# Shaping a nanobody against archaeal Rpo4

How can a binder grip a mostly helical surface where aromatic and aliphatic side chains lie among charged ones? Burying the greasy groups releases water, but any charge buried with them needs a partner. That is the problem posed by Rpo4, a subunit of archaeal RNA polymerase.

Target sequence: MIGKEILEEKIIPQAEVREILEEILKNEEEPVYEQKVTLDFLRKFVKISREDAEKAIKELLNLSEKIKPKIAVKLVDLLPSDEDEVRAVFAKERFTLTNDEVGEILKVLDKYRPK

Starting nanobody: QVQLVESGGGLVQAGDSLRLSCAASGRTDSISLMAWFRQAPGKEREFVAAIFSLGSRTYYADSVRGRFTISKDNAKNTVNLRMNSLKSEDTAIYYCAAINLSGIIFSSDLDGNIYWGQGTQVTVSS

Predicted complex (target, then binder):
Amino acid sequence: MIGKEILEEKIIPQAEVREILEEILKNEEEPVYEQKVTLDFLRKFVKISREDAEKAIKELLNLSEKIKPKIAVKLVDLLPSDEDEVRAVFAKERFTLTNDEVGEILKVLDKYRPK
Amino acid sequence: QVQLVESGGGLVQAGDSLRLSCAASGRTDSISLMAWFRQAPGKEREFVAAIFSLGSRTYYADSVRGRFTISKDNAKNTVNLRMNSLKSEDTAIYYCAAINLSGIIFSSDLDGNIYWGQGTQVTVSS
């Protein structure tokens, strides 16, 4: 029987990681260096709110069975801006997105893209 | 699961240029950005420059802005740092870093989001 350690992981967007690290580092007297570096980059890179990220992920999951949770999160984290960037997110998949599928993905991402 | 190999360091004179390269291999599909850090003797490791894995977004520390340029070659999985107008205060070990800004923060190993290279020495003599 595994003791007290948590062995489960959840896939969460960068906007949520940012909020978690902000809370951890607010309460931590001796924060881990890597947590500080990660938060610094998240503040610089991630402008989407946690709320909008969650909404975008839900919409992406509803577009197609081809979009699994890990891919949906990656799409929202990277916010690809054109067809080539969208297709790059799917580069390791065994299927090819149609032009219509890419367009629907971009439509969702553009709806939540910070201005 | 990501291996990083830096190259291009050396001894140069103030005012000279150098180009550092970082080759990434392994499981690179989860990497959000590549970055350069540096560590001078007796100092903490500090951020130098970063480039986003998709697109062309870049970030620079104020101390190097305008002198250093980060770029990438996606076909070779390499990131380059062109360092112009080098100063003695640029003397440091330069580390390549691959940073995963996504994933699960609640794992028992929360500090596994950054992969470091071994470093390459840059020495700038006056």
């Amino acid at each position: 029987m595994i003791g007290k350690e948590i062995l489960e992981e959840k896939i969460i967007p960068q906007a949520e990681v940012r909020e978690i690290l902000e809370e951890i580092l607010k309460n931590e007297e001796e924060p881990v260096y890597e947590q500080k570096v990660t938060l610094d980059f998240l503040r610089k890179f991630v402008k989407i709110s946690r709320e909008d990220a969650e909404k975008a992920i839900k919409e992406l999951l509803n577009l197609s069975e081809k979009i699994k949770p890990k891919i949906a999160v990656k799409l929202v984290d990277l916010l690809p801006s054109d067809e080539d960037e969208v297709r790059a997110v799917f580069a390791k998949e065994r299927f090819t997105l149609t032009n219509d599928e890419v367009g629907e993905i971009l439509k969702v991402l553009d709806k939540y893209r910070p201005k | 699961q990501v291996q990083l190999v830096e190259s291009g360091g050396g001894l140069v004179q103030a005012g000279d240029s150098l180009r550092l390269s970082c080759a990434a291999s392994g499981r690179t599909d989860s990497i959000s950005l590549m970055a350069w850090f540096r560590q001078a003797p007796g100092k903490e490791r500090e951020f130098v420059a970063a480039i986003f894995s998709l697109g062309s977004r870049t970030y620079y520390a104020d101390s190097v802005r305008g002198r250093f340029t980060i770029s990438k070659d996606n076909a070779k999985n390499t990131v380059n740092l062109r360092m112009n107008s080098l100063k003695s205060e640029d003397t440091a070990i330069y580390y390549c870093a691959a940073i995963n800004l996504s994933g699960i923060i609640f794992s028992s190993d929360l500090d596994g989001n950054i992969y470091w290279g071994q470093g390459t020495q840059v020495t700038v003599s006056s």

All structures and binding effects here are model predictions, and experiments might show something different. Numbering is sequential along each chain, not by an antibody scheme. Changes are always in the nanobody, and each variant is compared with the parent, the best design so far.

## L33M + D111K

What does L33M in CDR1 do alongside D111K in CDR3?

Prediction: Binding is essentially unchanged, so the parent stays. Met33 covers target Phe41 and Phe45 as leucine did. Lys111 only grazes target Glu34, which Asp111 lay against, so the opposite charges bring no evident gain.

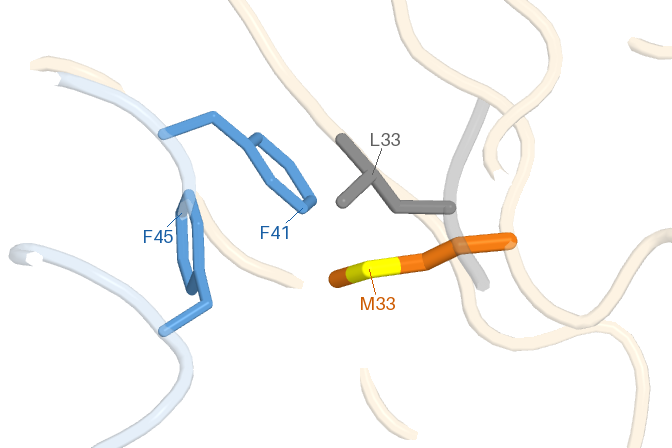
L33M beside target Phe41 and Phe45, with the old side chain gray, the new one orange and target residues blue. Here and below, any dashes link polar atoms that lie close in one sampled model; a bond that most other predictions lack is treated as absent in the text.

## L33F + L54D + G103W + D111E

How does L33F + L54D + G103W + D111E, spanning all three CDRs, fare?

Prediction: It underperforms in silico and is dropped. No reliable pose emerges. Asp54 puts a charge where leucine touched target Leu78, and Trp103 adds bulk near target Ile12, but neither can be singled out.

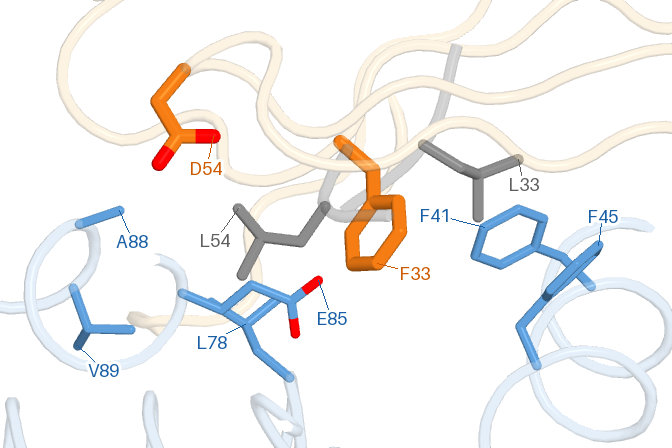
L33F and L54D with target Phe41, Phe45 and Leu78.

## L33I + G55L + I104G + F106Y

What follows from L33I + G55L + I104G + F106Y?

Prediction: The variant outperforms in silico and becomes the parent. In a shifted pose, Ile33 still covers target Phe41 and Phe45, while CDR2's Leu55 adds packing against target Leu78 and Glu85, a plausible benefit. In CDR3, Gly104 gives up contact with target Glu9, and Tyr106 remains peripheral.

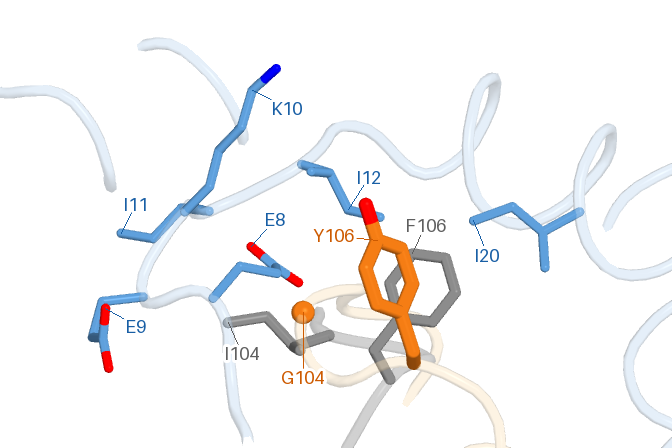
F106Y and I104G near target Glu8, Glu9, Lys10 and Ile12.

## R57W + I99T + I105Y

How does R57W in CDR2 combine with I99T + I105Y in CDR3?

Prediction: The combination is predicted to impair binding severely and is discarded. Its pose is uncertain. The parent's Arg57 hydrogen-bonds to the target backbone at Leu78 and Leu79 and pairs with Glu85, a network tryptophan cannot reproduce. Thr99 also offers target Phe41 less hydrocarbon than isoleucine.

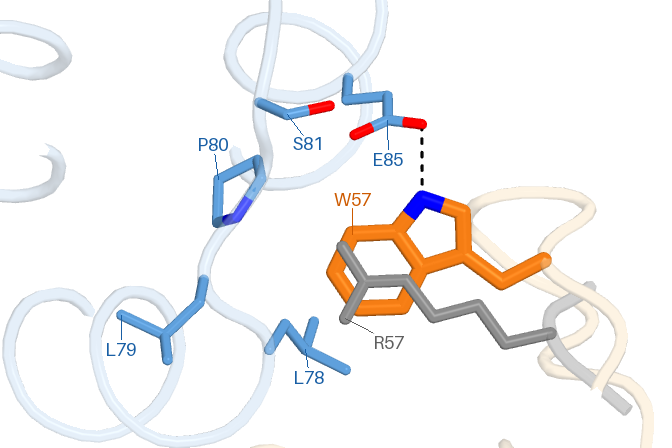
R57W with target Leu78, Leu79 and Glu85.

## L55A + G104S

What happens with L55A + G104S?

Prediction: This pair underperforms in silico, leaving the parent in place. Ala55 retains target Glu85 but no longer reaches Leu78. Ser104 gains a hydrogen bond to target Glu9, which apparently does not offset the lost packing and Asp111's lost bond to target Gln35.

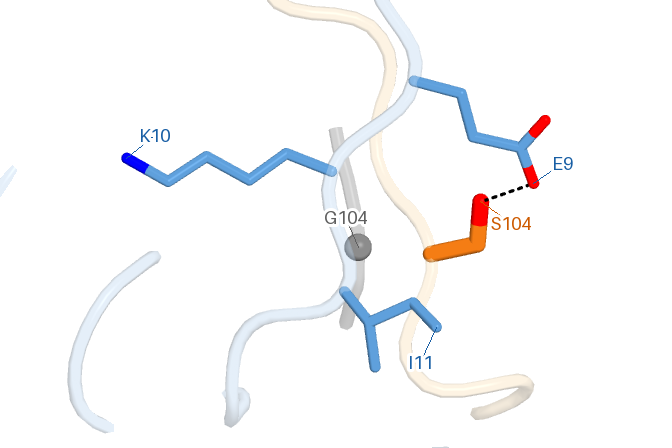
G104S near target Glu9, with the old binder laid onto the new pose.

## D29N + L54Y + L101F

Does D29N + L54Y + L101F, with a change in each CDR, alter binding?

Prediction: It performs on a par with the parent, which is kept. Asn29 forfeits the salt bridge to target Lys92, while Tyr54 and Phe101 both gain packing on target Leu78. These effects may cancel.

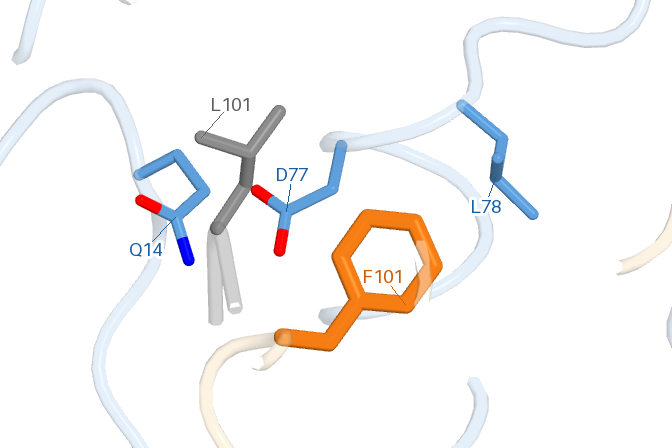
L101F near target Gln14 and Leu78, with the old binder laid onto the new pose.

## A35M + R57E + L101N

What is the effect of A35M + R57E + L101N?

Prediction: The variant underperforms badly in silico and is set aside. No dependable pose is found. Glu57 could repel target Glu85, arginine's former partner. Met35 might also crowd target Phe41, and Asn101 removes a hydrophobic side chain, so the cause is unresolved.

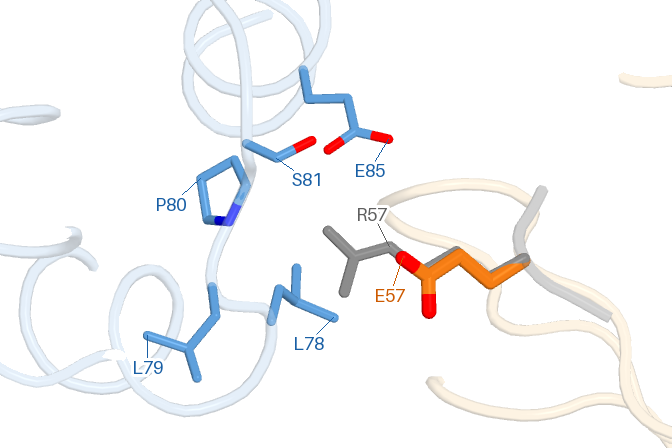
R57E near target Leu78, Leu79 and Glu85, with the variant laid onto the earlier design's pose.

## I99V + D111G

How does CDR3 respond to I99V + D111G?

Prediction: Modelled binding holds level, and the parent stays. Val99 still meets target Phe41. Gly111 loses the hydrogen bond to target Gln35, suggesting that this bond is dispensable.

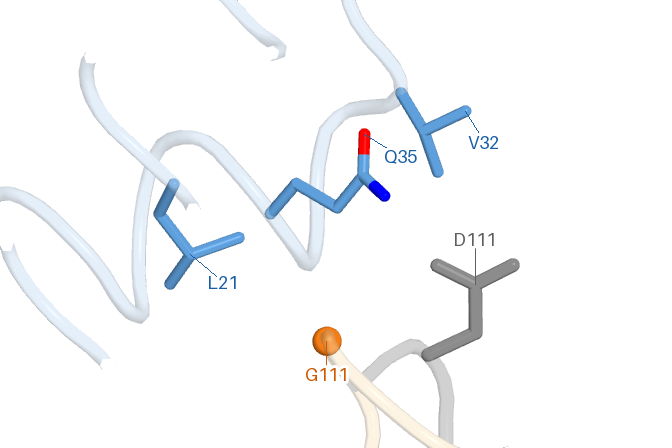
D111G with target Leu21, Val32 and Gln35.

## F52G + G112P

What comes of F52G in CDR2 with G112P in CDR3?

Prediction: The pair is predicted to improve binding greatly and is carried forward. Removing the Phe52 ring sacrifices packing on target Phe45 and Leu78, but the pose shifts: Leu54 reaches target Val89, and Leu55 reaches target Pro80. The ring may have obstructed a closer fit, or Pro112, which makes no lasting contact, may stiffen its loop.

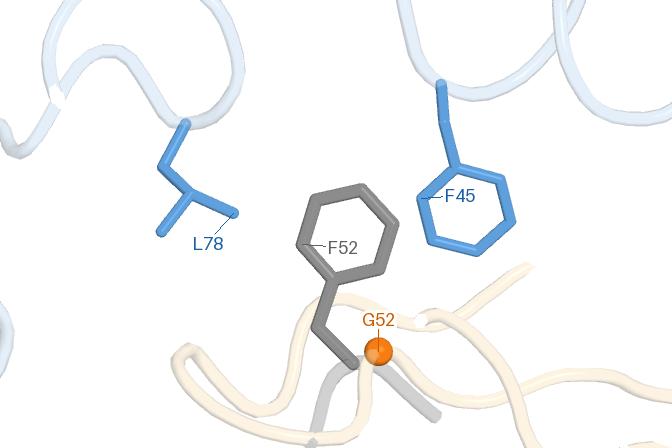
F52G with target Phe45 and Leu78.

## I33F + L55Y

What do the aromatic changes I33F + L55Y do?

Prediction: They make little difference in silico and are not adopted. Phe33 keeps target Phe41 and Phe45. Tyr55 keeps leucine's partners and hydrogen-bonds to the backbone of target Glu85, while framework Phe37 loses target Phe41. Both changed positions seem to tolerate rings.

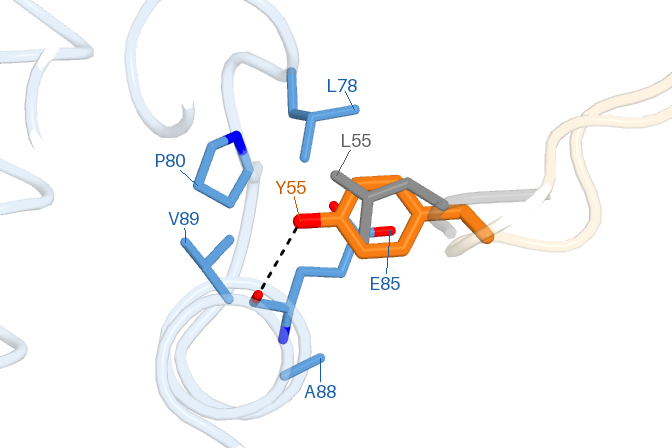
L55Y with target Leu78, Pro80 and Glu85.

## S56G + I114V

How does S56G in CDR2 fare with I114V in CDR3?

Prediction: This variant outperforms in silico and takes over as parent. Position 56 has no stable target contact before or after, and Val114 meets target Glu34 and Val37 as isoleucine did. Framework Trp116 gains a hydrogen bond to target Glu34, but others lose contacts, leaving the gain largely unexplained.

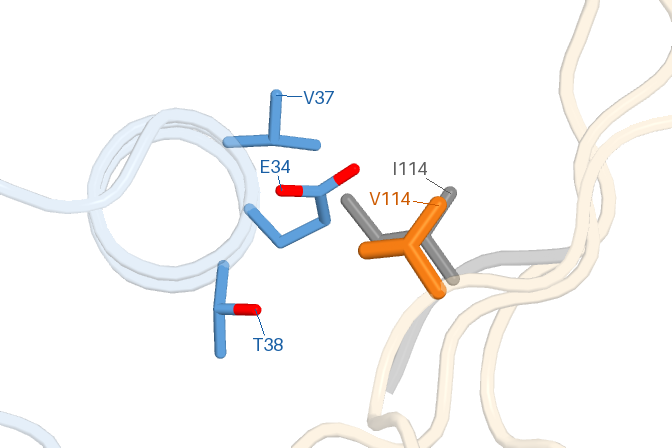
I114V with target Glu34, Val37 and Thr38.

## S32D + Y59V + I105L

What does S32D + Y59V + I105L, one change per CDR, bring?

Prediction: Binding is predicted to improve, making this the parent. Asp32 still skims target Gln14, Val59 keeps target Lys44 and Phe45, and Leu105 keeps target Val17, Ile20 and Leu21. A subtler fit may explain the gain, since Gly104's backbone now hydrogen-bonds to target Gln35 and Ala35 regains target Phe41.

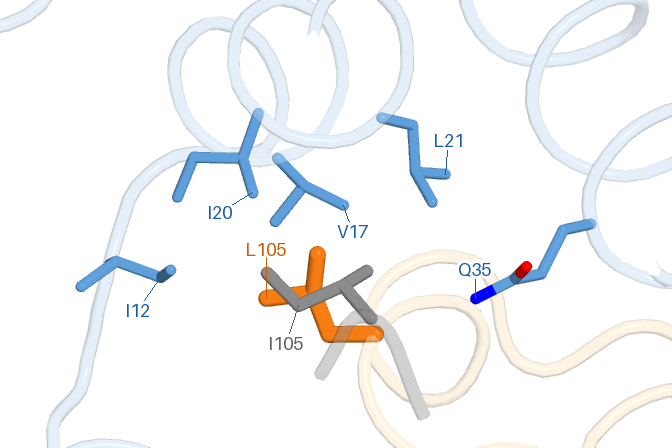
I105L with target Val17, Ile20, Leu21 and Gln35.

## L55G + V59Y + G104L + Y106F

Where does L55G + V59Y + G104L + Y106F lead?

Prediction: It is predicted to impair binding, so the parent stands. Gly55 abandons target Leu78, Pro80 and Glu85, and nearby Arg57 loses its salt bridge. Leu104 trades the bond to target Gln35 for packing on Leu21. Tyr59's added bond to the backbone of target Lys44 apparently cannot compensate.

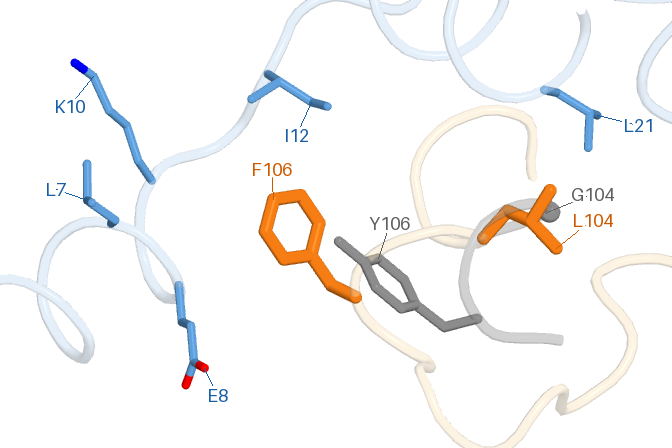
Y106F and G104L near target Leu7 and Leu21, with the old binder laid onto the new pose.

## L105I + Y106F

What about L105I + Y106F, neighbors in CDR3?

Prediction: The result is comparable in silico, and the parent is retained. Ile105 keeps leucine's partners and adds target Leu7, while Phe106 meets target Ile2, Lys4 and Leu7. These extra contacts at the target's N-terminus yield no evident advantage.

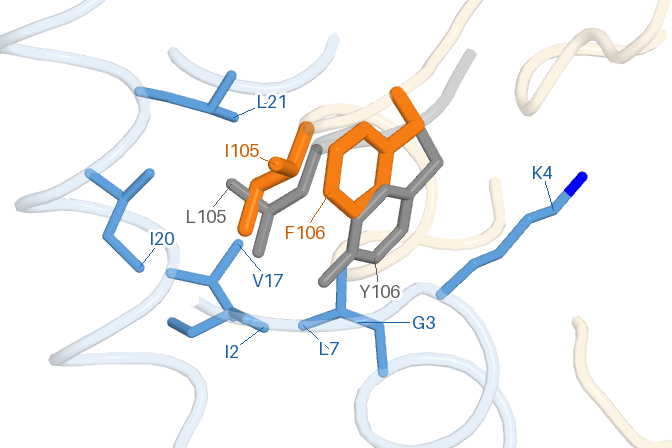
L105I and Y106F with target Ile2, Lys4, Leu7, Val17, Ile20 and Leu21.

## D29T + A50E

How does D29T in CDR1 pair with A50E in CDR2?

Prediction: The variant falls far below the parent in silico and is dropped. Glu50 forms a salt bridge with target Lys44 but loses alanine's contact with target Phe45. Placing a carboxylate against target Phe41 probably costs more than the bridge repays. Thr29 loses only a glancing contact with target Lys92.

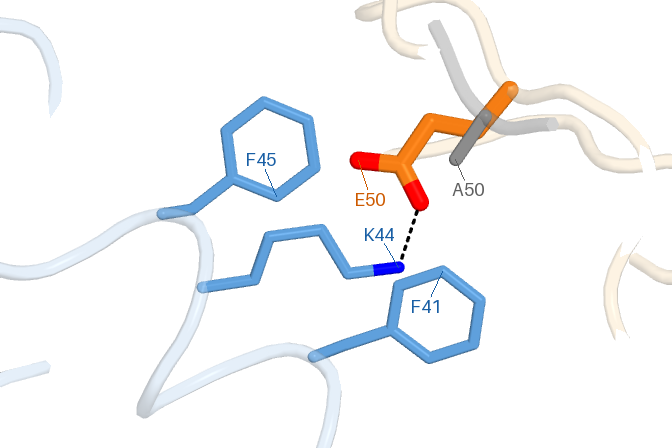
A50E with target Phe41, Lys44 and Phe45.

## I33R + V59T

What results from I33R + V59T?

Prediction: A large loss of binding is predicted, and the parent stays. As the pose shifts, Arg33 hydrogen-bonds to target Gln14 but leaves Phe45, and Thr59 loses target Lys44. Both changes bring polar groups to an aromatic patch that probably prefers hydrocarbon.

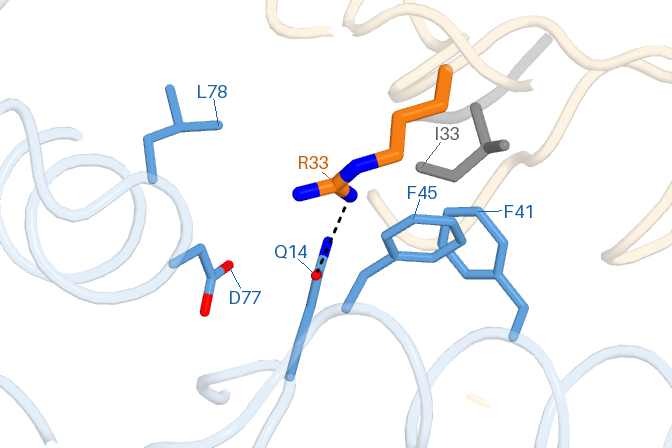
I33R with target Gln14, Phe41 and Phe45.

## D32K + L55V

How does D32K + L55V compare?

Prediction: It underperforms sharply in silico and is not kept. Lys32 finds no steady partner, and the shorter Val55 holds target Leu78 but loses Pro80 and Glu85. The altered pose also pulls Leu105 off target Val17 and Ile20. Either change could be responsible.

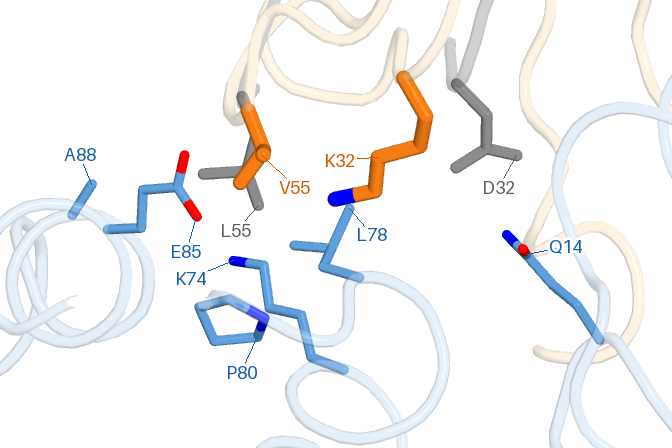
L55V and D32K with target Gln14, Leu78, Pro80 and Glu85.

## V59W + L101N + S107Y

What is the effect of V59W + L101N + S107Y?

Prediction: These changes are predicted to impair binding markedly and are discarded. Asn101 loses leucine's packing on target Gln14, Phe41 and Leu42, plausibly leaving that patch poorly covered. The pose shifts, Trp59 keeps target Phe45 but loses Lys44, and Tyr107 stays unengaged.

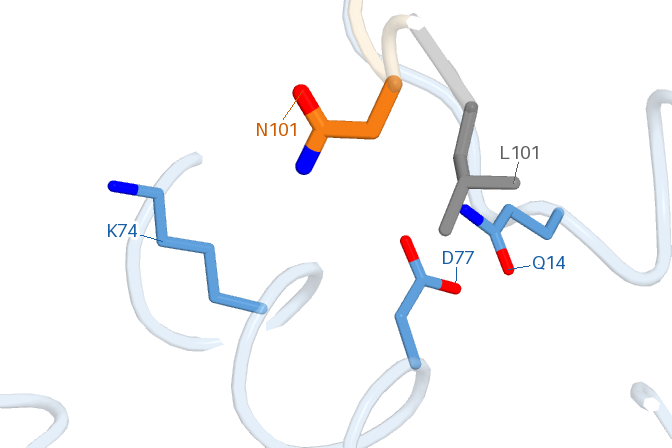
L101N near target Gln14, Lys74 and Asp77, with the old binder laid onto the new pose.

## What does this target want from a binder?

The best design is the S32D + Y59V + I105L variant, which also inherits L33I + G55L + I104G + F106Y, F52G + G112P and S56G + I114V. It far outperforms the start in silico, with a confidently modelled interface.

Final nanobody: QVQLVESGGGLVQAGDSLRLSCAASGRTDSIDIMAWFRQAPGKEREFVAAIGSLLGRTVYADSVRGRFTISKDNAKNTVNLRMNSLKSEDTAIYYCAAINLSGGLYSSDLDPNVYWGQGTQVTVSS

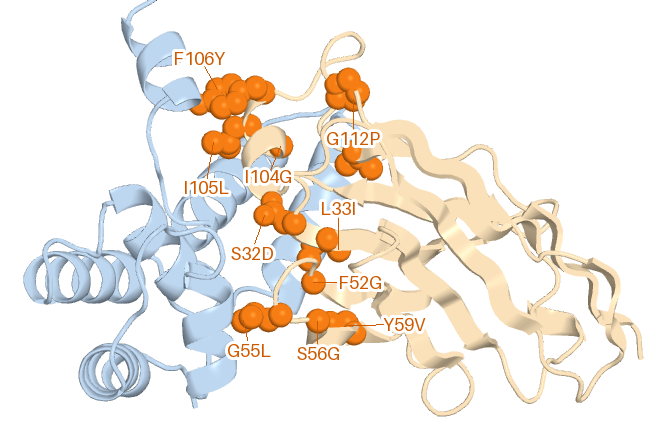
The final complex, with the target pale blue, the binder pale orange and side chains that differ from the start as orange spheres.

The predictions favor a nonpolar cover over target Phe41 and Phe45, supplied by binder Ile33, Ala35, Ala50, Val59, Ile99 and Leu101, with framework Phe37 and Phe47. Binder Leu105 extends this cover to target Val17, Ile20 and Leu21.

Around target Leu78, Pro80 and Glu85, they favor a leucine or tyrosine at binder position 55, with Arg57 supplying a salt bridge and backbone hydrogen bonds. Glycine at 52 together with proline at 112 gives the largest predicted gain.

They disfavor charge at binder positions 33 and 50, asparagine at 101, a shorter side chain at 55 and replacement of Arg57, although each was tried only alongside other changes. A new polar bond seems a poor trade for lost hydrophobic packing.